Target, bacterial N-(5'-phosphoribosyl)anthranilate isomerase: MVKVKICGITNLEDALFCAKEGADYIGVITYPKSPRYTSKEKRLEIIKALEGLNVKKVAVVVNEPYEFIKELLDEGFDLIQLHGDEDIELGKRVGLDKVIKVFRVKEEIPKVGEWEKAYAILLDTFSKEAYGGTGKTFNWEIAKKLVEEGHKVFLSGGLNPENVKEGIEFVKPYGVDVSSGVEKEKGKKDFKKVREFIKRTKSE

Starting binder, a nanobody numbered sequentially along its chain: QVQLQESGGGLVQAGGSLRLSCAASGNIERYFLVGWYRQAPGKEREFVAGIILGRPYYADSVKGRFTISRDNAKNTVYLQMNSLKPEDTAVYYCAALDEYRDKYYWGQGTQVTVSS

The predicted pose of the binder on its target:
Amino acid sequence: MVKVKICGITNLEDALFCAKEGADYIGVITYPKSPRYTSKEKRLEIIKALEGLNVKKVAVVVNEPYEFIKELLDEGFDLIQLHGDEDIELGKRVGLDKVIKVFRVKEEIPKVGEWEKAYAILLDTFSKEAYGGTGKTFNWEIAKKLVEEGHKVFLSGGLNPENVKEGIEFVKPYGVDVSSGVEKEKGKKDFKKVREFIKRTKSE
Amino acid sequence: QVQLQESGGGLVQAGGSLRLSCAASGNIERYFLVGWYRQAPGKEREFVAGIILGRPYYADSVKGRFTISRDNAKNTVYLQMNSLKPEDTAVYYCAALDEYRDKYYWGQGTQVTVSS
């Protein structure tokens, strides 16, 4: 069954609603320039609220030093999503089994081999040309090829309730990742869209 | 649509206690969240405490001092506020969140003022 990751969670009610609806992963963004940035006080509240629930807590970082990442793990995050230009040596120091490495797909197959032992890779397949009425893009072809090579892949980039099922059927990923596609405004989830996204991911 | 009516606000000295009540016009158990938010002058409304999926949750700033409870027979939610501090001064709003409509229902608010 395809896994669901809801990223950009900024508050308790959104976190608990997503967990209740069957999200497998909750992502919290820790870099201040994101419109979905979540302060230390708020992320600690989210971590504590999710204790004992069947959901993994993912901290999203952009080019942070190991010491900050260790603090996030000590706070109770289960996984670290490396969303910047982090090298494999940082991933090894963190522990590859706790790392989701992000690659932005730009119409070429990214070189993911160093990260084979990571918990997963996340492929940001966003393309402006994908908004032309179908979900299929050349970047989804690239994601499909990496899945067929045996990589554990989160499909990401421009997903929403209307296109996620097509993405799953074409790419056959380990999981799907969504942020803005299930929001009513930046940093606030739309409960109807979240429910529909999870339902369409988990059906069939 | 649920209607919410707060009571119990007022003026209290620092270190004191207040108990807020929120009477609901209908079944409070149907809501994803029933609880309390507050808004100090010039600030955004912020979460204080809520019963979410049957469990109590608290903002870090009030944990250990405030206790939320409910009486389902009376459709009433309570906020016991102990060891009050001047920074707790705010208008306190009762809230219910309908997860199916993705809609908050709010009370009119009750003023809590904590003098130093």
């Amino acid at each position: 069954m395809v896994k669901v990751k809801i990223c950009g969670i900024t508050n308790l009610e959104d976190a608990l609603f997503c967990a209740k609806e069957g999200a497998d992963y909750i992502g919290v963004i820790t870099y201040p320039k994101s419109p979905r940035y979540t302060s230390k006080e708020k992320r600690l509240e989210i971590i504590k609220a999710l204790e004992g629930l069947n959901v993994k807590k993912v901290a999203v970082v952009v080019n942070e030093p190991y010491e900050f990442i260790k603090e996030l793990l000590d706070e109770g995050f289960d996984l670290i999503q490396l969303h910047g230009d982090e090298d494999i040596e940082l991933g090894k120091r963190v522990g590859l089994d706790k790392v989701i490495k992000v690659f932005r797909v730009k119409e070429e197959i990214p070189k993911v081999g160093e990260w084979e032992k990571a918990y997963a890779i996340l492929l940001d397949t966003f393309s402006k040309e994908a908004y032309g009425g179908t979900g299929k893009t050349f970047n989804w072809e690239i994601a499909k090829k990496l899945v067929e090579e045996g990589h554990k892949v989160f499909l990401s980039g421009g997903l929403n309730p209307e296109n996620v099922k097509e993405g799953i059927e074409f790419v056959k990923p380990y999981g799907v990742d969504v942020s803005s596609g299930v929001e009513k405004e930046k940093g606030k989830k739309d409960f109807k869209k979240v429910r529909e996204f999870i339902k369409r991911t988990k059906s069939e | 649509q649920v209607q919410l009516q707060e009571s119990g606000g007022g003026l209290v000295q620092a270190g004191g206690s207040l108990r807020l009540s929120c009477a609901a016009s209908g079944n409070i158990e149907r809501y994803f969240l029933v609880g309390w938010y507050r808004q100090a002058p010039g600030k955004e409304r912020e979460f204080v405490a809520g019963i979410i999926l049957g469990r109590p949750y608290y903002a870090d700033s009030v944990k250990g001092r405030f206790t939320i409870s409910r009486d389902n027979a009376k459709n009433t939610v309570y906020l016991q506020m102990n060891s009050l501090k001047p920074e707790d001064t705010a208008v306190y709003y009762c809230a219910a969140l309908d997860e199916y409509r993705d809609k908050y229902y709010w009370g009119q608010g009750t003023q809590v003022t904590v003098s130093s």

The site on the target was largely helical. It combined the hydrophobic residues Leu12, Leu16, Phe17, Ala49 and Phe191 with many charged ones, including Glu13, Lys20, Glu21, Lys192 and Arg195 in helices and Lys184 and Asp190 in loops. The starting nanobody engaged it with all three complementarity-determining regions (CDRs) and part of its framework. Binding was never measured, and all structures and outcomes described here were computed. Each variant was built on and compared with the running best, initially the starting design.

Y57S was scored as a large loss in predicted affinity. Tyr57, in the binder's CDR2, had rested against target Leu12, Leu16 and Ala49, whereas the serine variant could not be placed reliably on the target. Serine keeps a hydroxyl but lacks the ring, so it probably left this hydrophobic patch uncovered.

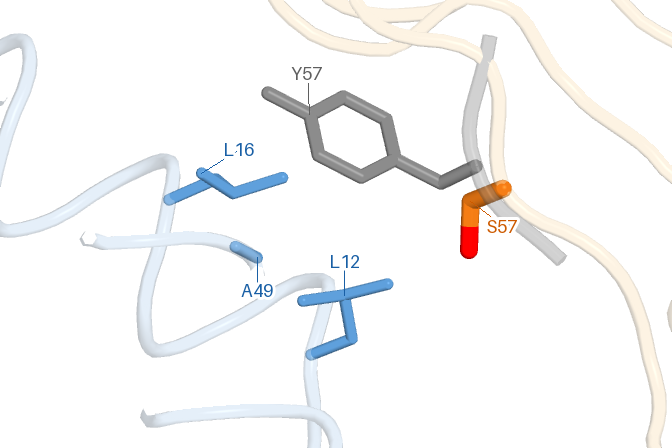
Y57S beside target Leu12, Leu16 and Ala49, with the old side chain in gray, the new one in orange and target residues in blue. Here and below, any dashes link polar atoms that lie close in one sampled model; the discussion ignores those that don't recur across predictions.

For F32Y/R55F, predicted affinity declined steeply from the running best. Phe32, in CDR1, had lain among target Glu13, Leu16, Phe17, Lys20 and Phe191, while Arg55, in CDR2, had made no persistent contact with the target. The model gave no dependable arrangement for the complex, and this variant alone could not show which mutation was responsible.

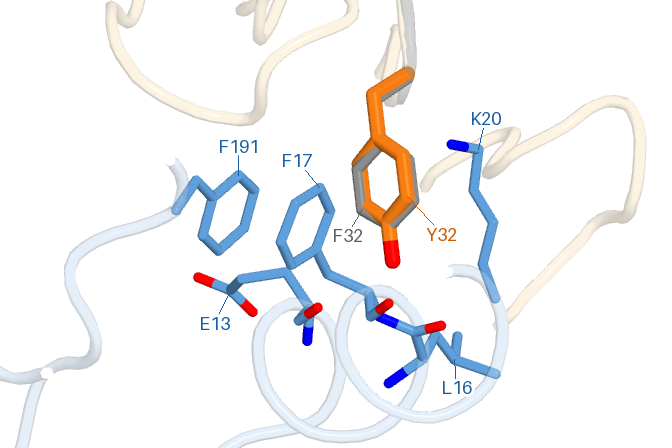
F32Y with target Glu13, Leu16, Phe17, Lys20 and Phe191, the variant overlaid on the earlier design's pose.

F32Y on its own was classified as strongly affinity-reducing in the prediction. The binding mode was again uncertain, so this mutation was sufficient for a large loss without R55F. Tyrosine differs from phenylalanine only by a hydroxyl, which suggests that the space around binder position 32 had no room for the extra atom or no partner for a polar group.

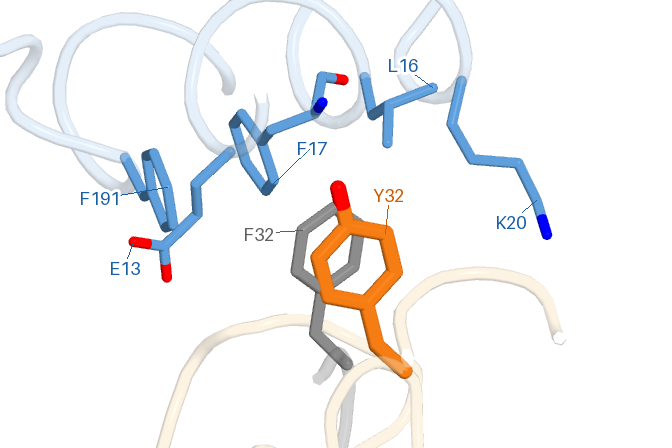
F32Y among target Glu13, Leu16, Phe17, Lys20 and Phe191.

In the F32I variant, modelled recognition of the target was far poorer. No well-defined complex emerged to replace the one built around Phe32. Isoleucine is hydrophobic but shorter and branched, and presumably could not reproduce the fit of a flat ring near target Phe17 and Phe191. Hydrophobicity alone did not appear to be enough.

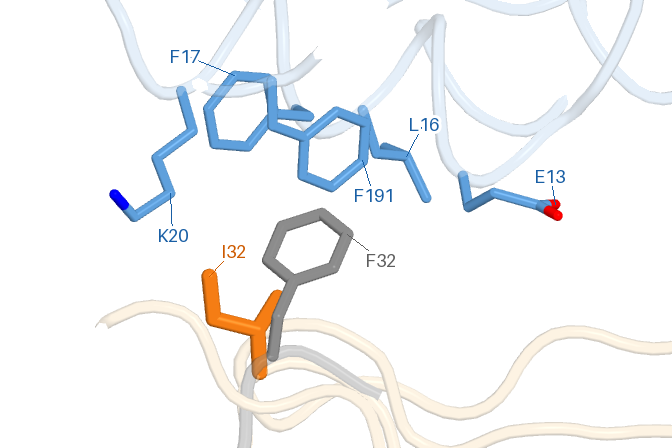
F32I superimposed on the earlier design's pose, with target Glu13, Leu16, Phe17, Lys20 and Phe191.

L53Y was scored as a large predicted loss. Leu53, in CDR2, had leaned against target Lys20, whose long side chain offers nonpolar surface below its charged tip. With tyrosine, the position of the nanobody became uncertain. The larger, more rigid side chain may have crowded this part of the helix, although no contacts were available to confirm it.

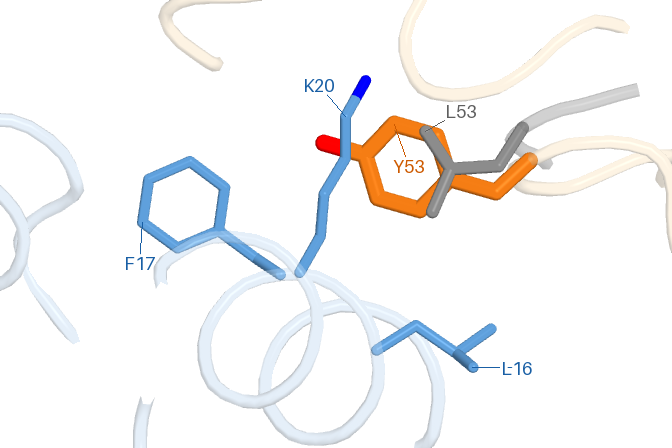
L53Y near target Leu16, Phe17 and Lys20.

With R101E, predicted affinity improved over the running best. Arg101, in CDR3, had no lasting contact with the target, and Glu101 only grazed target Lys192. So slight a contact hardly explained the gain. A plausible reason was electrostatic, since the mutation replaced a positive charge with a negative one near a stretch of the target bearing Lys192 and Arg195. R101E was carried forward, and this variant became the running best.

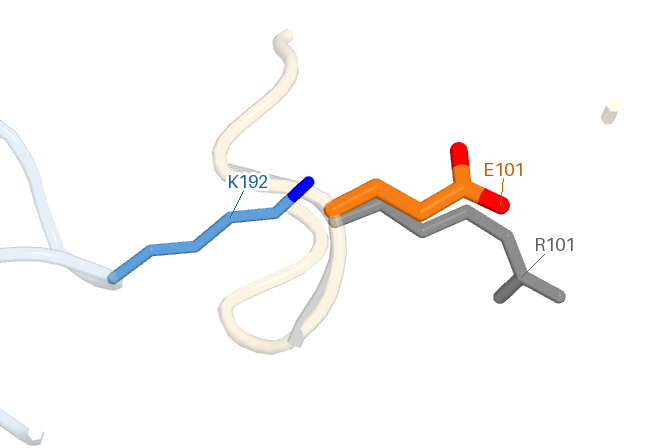
R101E next to target Lys192.

The Y100F/Y104V mutant was classified as affinity-reducing by the model. Both positions lie in CDR3. Phe100 lay against target Arg195 as Tyr100 had, but Val104 lost the hydrogen bond from Tyr104 to target Glu13 and formed no stable contact in its place. The shortened side chain at 104 was therefore the likelier cause, though the two mutations were not separated.

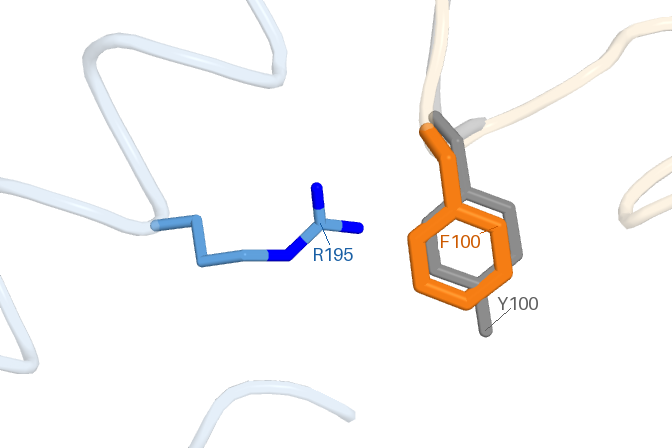
Y100F with target Arg195.

In the D102R variant, predicted recognition was much poorer. Asp102, in CDR3, had formed a salt bridge with target Lys184 and both touched Phe191 and hydrogen-bonded to its backbone, despite sitting near the like-charged Asp190. Arg102 instead made salt bridges with target Glu13 and Asp14 and a hydrogen bond to the backbone of Lys189. It still touched Phe191 and bonded to Lys184 through its own backbone, while binder Glu101 settled against Lys192. However, the original salt bridge and the bond to the Phe191 backbone were gone, and the new positive charge lay close to target Lys188. The lysine-rich loop seemed to suit a short acidic residue, and new salt bridges elsewhere did not compensate.

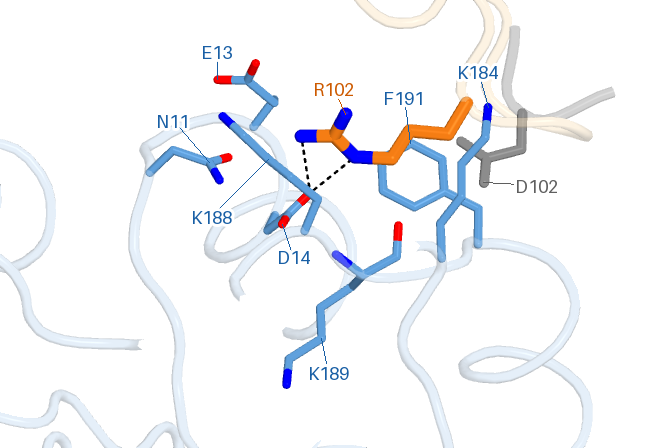
D102R with target Asn11, Glu13, Asp14, Lys184, Lys188, Lys189 and Phe191.

Y100V was scored as about neutral for predicted affinity. Where Tyr100 had rested on target Arg195, Val100 only brushed Lys192 and Arg195. The neighbouring binder residue Glu99 lost its salt bridge with Arg195, but also its unfavorable proximity to target Glu21, and these changes may have offset each other. The ring at position 100 appeared dispensable, but the running best was unchanged and kept Tyr100.

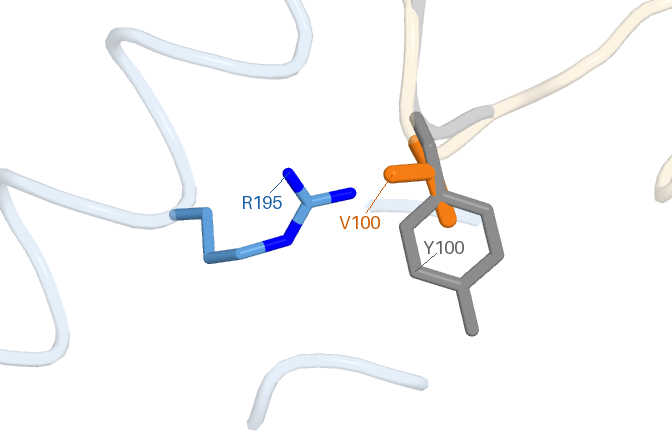
Y100V beside target Arg195.

For L97F, computed affinity fell far below that of the running best. Leu97, in CDR3, had fitted against target Glu13 and Phe191, both of which also met binder Phe32. The variant yielded no trustworthy placement. A phenyl ring was probably too bulky for a space that leucine already filled.

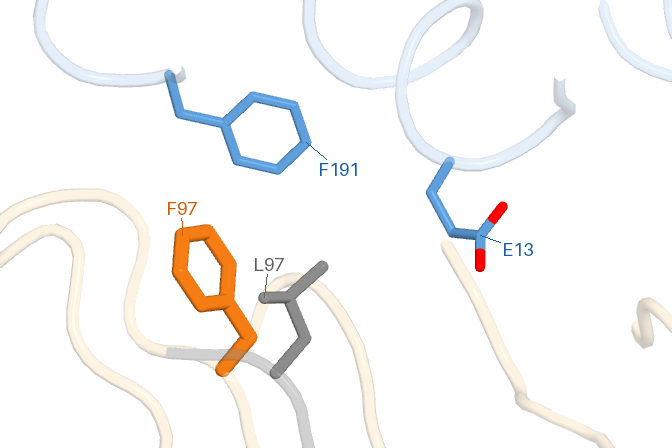
L97F with target Glu13 and Phe191.

The Y100L mutant was predicted to be affinity-reducing. Leu100 gave up the tyrosine's closer contact with target Arg195 and only skimmed Lys192 and Arg195, while binder Glu99 exchanged its salt bridge to Arg195 for a backbone hydrogen bond. Valine had lost the same ring and salt bridge at no evident cost, so neither loss explained this result. Glu99 did remain near target Glu21 here, which may have contributed.

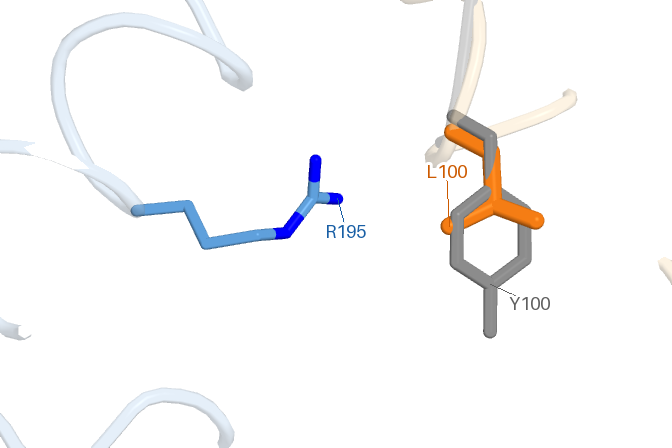
Y100L beside target Arg195.

In the F32V/D102W variant, modelled recognition was far poorer. No reliable complex was obtained. Valine removed the binder's ring from the surface around target Leu16, Phe17 and Phe191, and tryptophan replaced the carboxylate that had paired with target Lys184. Either could have been damaging, given the earlier results at these positions, and their shares could not be assigned.

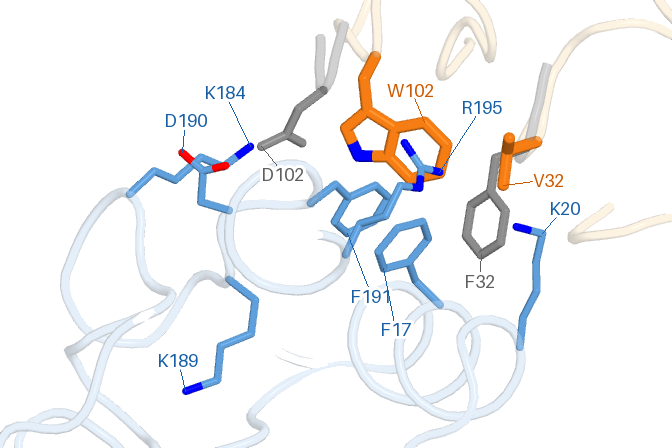
F32V/D102W overlaid on the earlier design's pose, with target Phe17, Lys20, Lys184, Lys189, Asp190, Phe191 and Arg195.

E99Q was scored as a loss in predicted affinity. Glu99, in CDR3, had lain against target Phe17 and Phe191 and formed salt bridges with Lys20 and Arg195. Gln99 kept the contacts with both rings, but made only a hydrogen bond to Lys20 and no longer paired with Arg195. Because the two side chains are almost the same shape, the negative charge appeared to be worth more than relief from the repulsion of target Glu21.

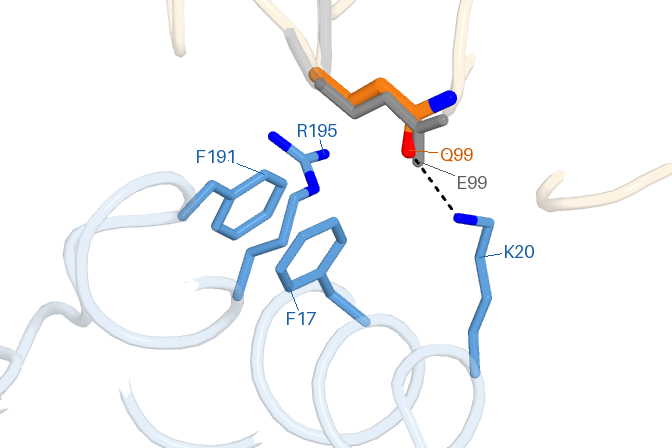
E99Q among target Phe17, Lys20, Phe191 and Arg195.

With E99D/Y104W, predicted affinity rose above that of the running best. Asp99 preserved the salt bridge with target Lys20 and the contacts with Phe17 and Phe191, and remained near Glu21. It met Arg195 through a backbone hydrogen bond instead of a salt bridge, and binder Tyr100 lost its contact with that arginine. Trp104 lay against target Glu13, to which Tyr104 had hydrogen-bonded. The shorter acid or the broader ring may have fitted better, but neither was tested alone. Both mutations were carried forward into a new running best.

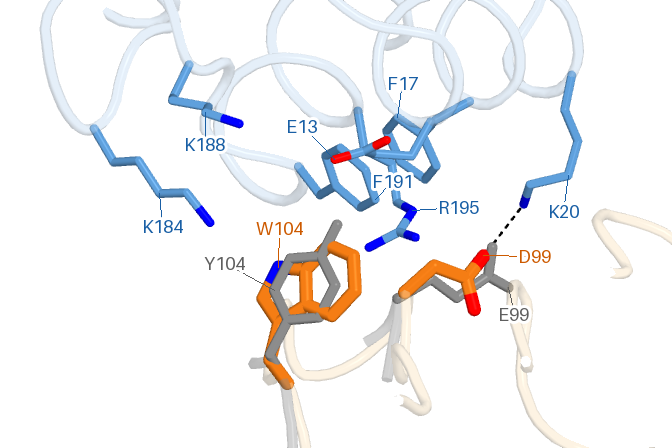
E99D/Y104W with target Glu13, Phe17, Lys20, Lys184, Lys188, Phe191 and Arg195.

The F32E mutant was classified as strongly affinity-reducing in the model. The contacts of Phe32 gave way to an ill-defined binding mode. Glutamate would put a charge against target Leu16, Phe17 and Phe191 and near the like-charged Glu13. As with the other substitutions here, the loss was consistent with a need for the shape and nonpolar character of phenylalanine.

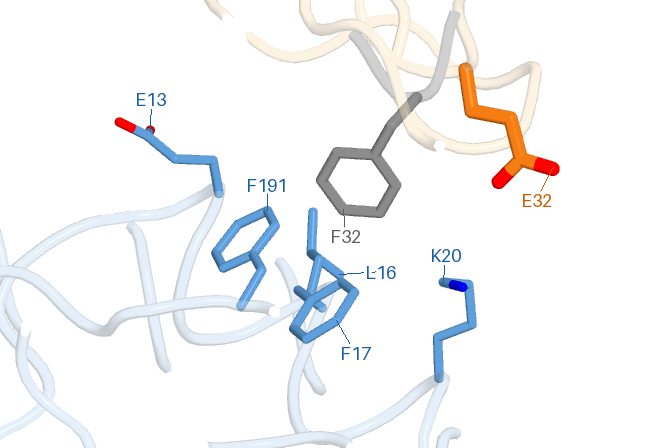
F32E superimposed on the earlier design's pose, with target Glu13, Leu16, Phe17, Lys20 and Phe191.

The overall best design was E99D/R101E/Y104W, with all its mutations in CDR3. Its predicted binding was far better than that of the starting nanobody, and its interface was modelled with confidence.

Final binder: QVQLQESGGGLVQAGGSLRLSCAASGNIERYFLVGWYRQAPGKEREFVAGIILGRPYYADSVKGRFTISRDNAKNTVYLQMNSLKPEDTAVYYCAALDDYEDKWYWGQGTQVTVSS

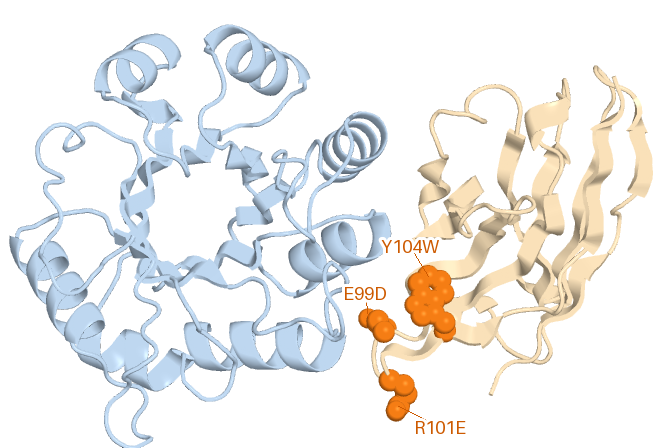
The whole final complex, with the target in pale blue, the binder in pale orange and side chains that differ from the start as orange spheres.

Overall, the predictions favored a closely fitted hydrophobic core flanked by acidic CDR3 residues. The core relied on binder Phe32 against target Leu16, Phe17 and Phe191, Tyr57 over Leu16 and Ala49, Leu53 against Lys20, and Leu97 against Glu13 and Phe191. Binder Phe47 and Ile52 also covered target Leu12 and Leu16, respectively, but were not varied. Around this core, the predictions favored an acid at binder position 99 facing target Lys20, aspartate at 102 facing Lys184, and glutamate over arginine at 101, even though Glu101 made no firm contact in the final model. A large aromatic residue at 104 beside target Glu13 also seemed preferable, although that evidence came only from paired mutations. Position 100 was less demanding, tolerating valine but not leucine. The predictions argued against replacing Phe32, even with tyrosine, against shrinking Tyr57 or putting aromatic rings at 53 or 97, and against neutralizing the charge at 99 or reversing it at 102.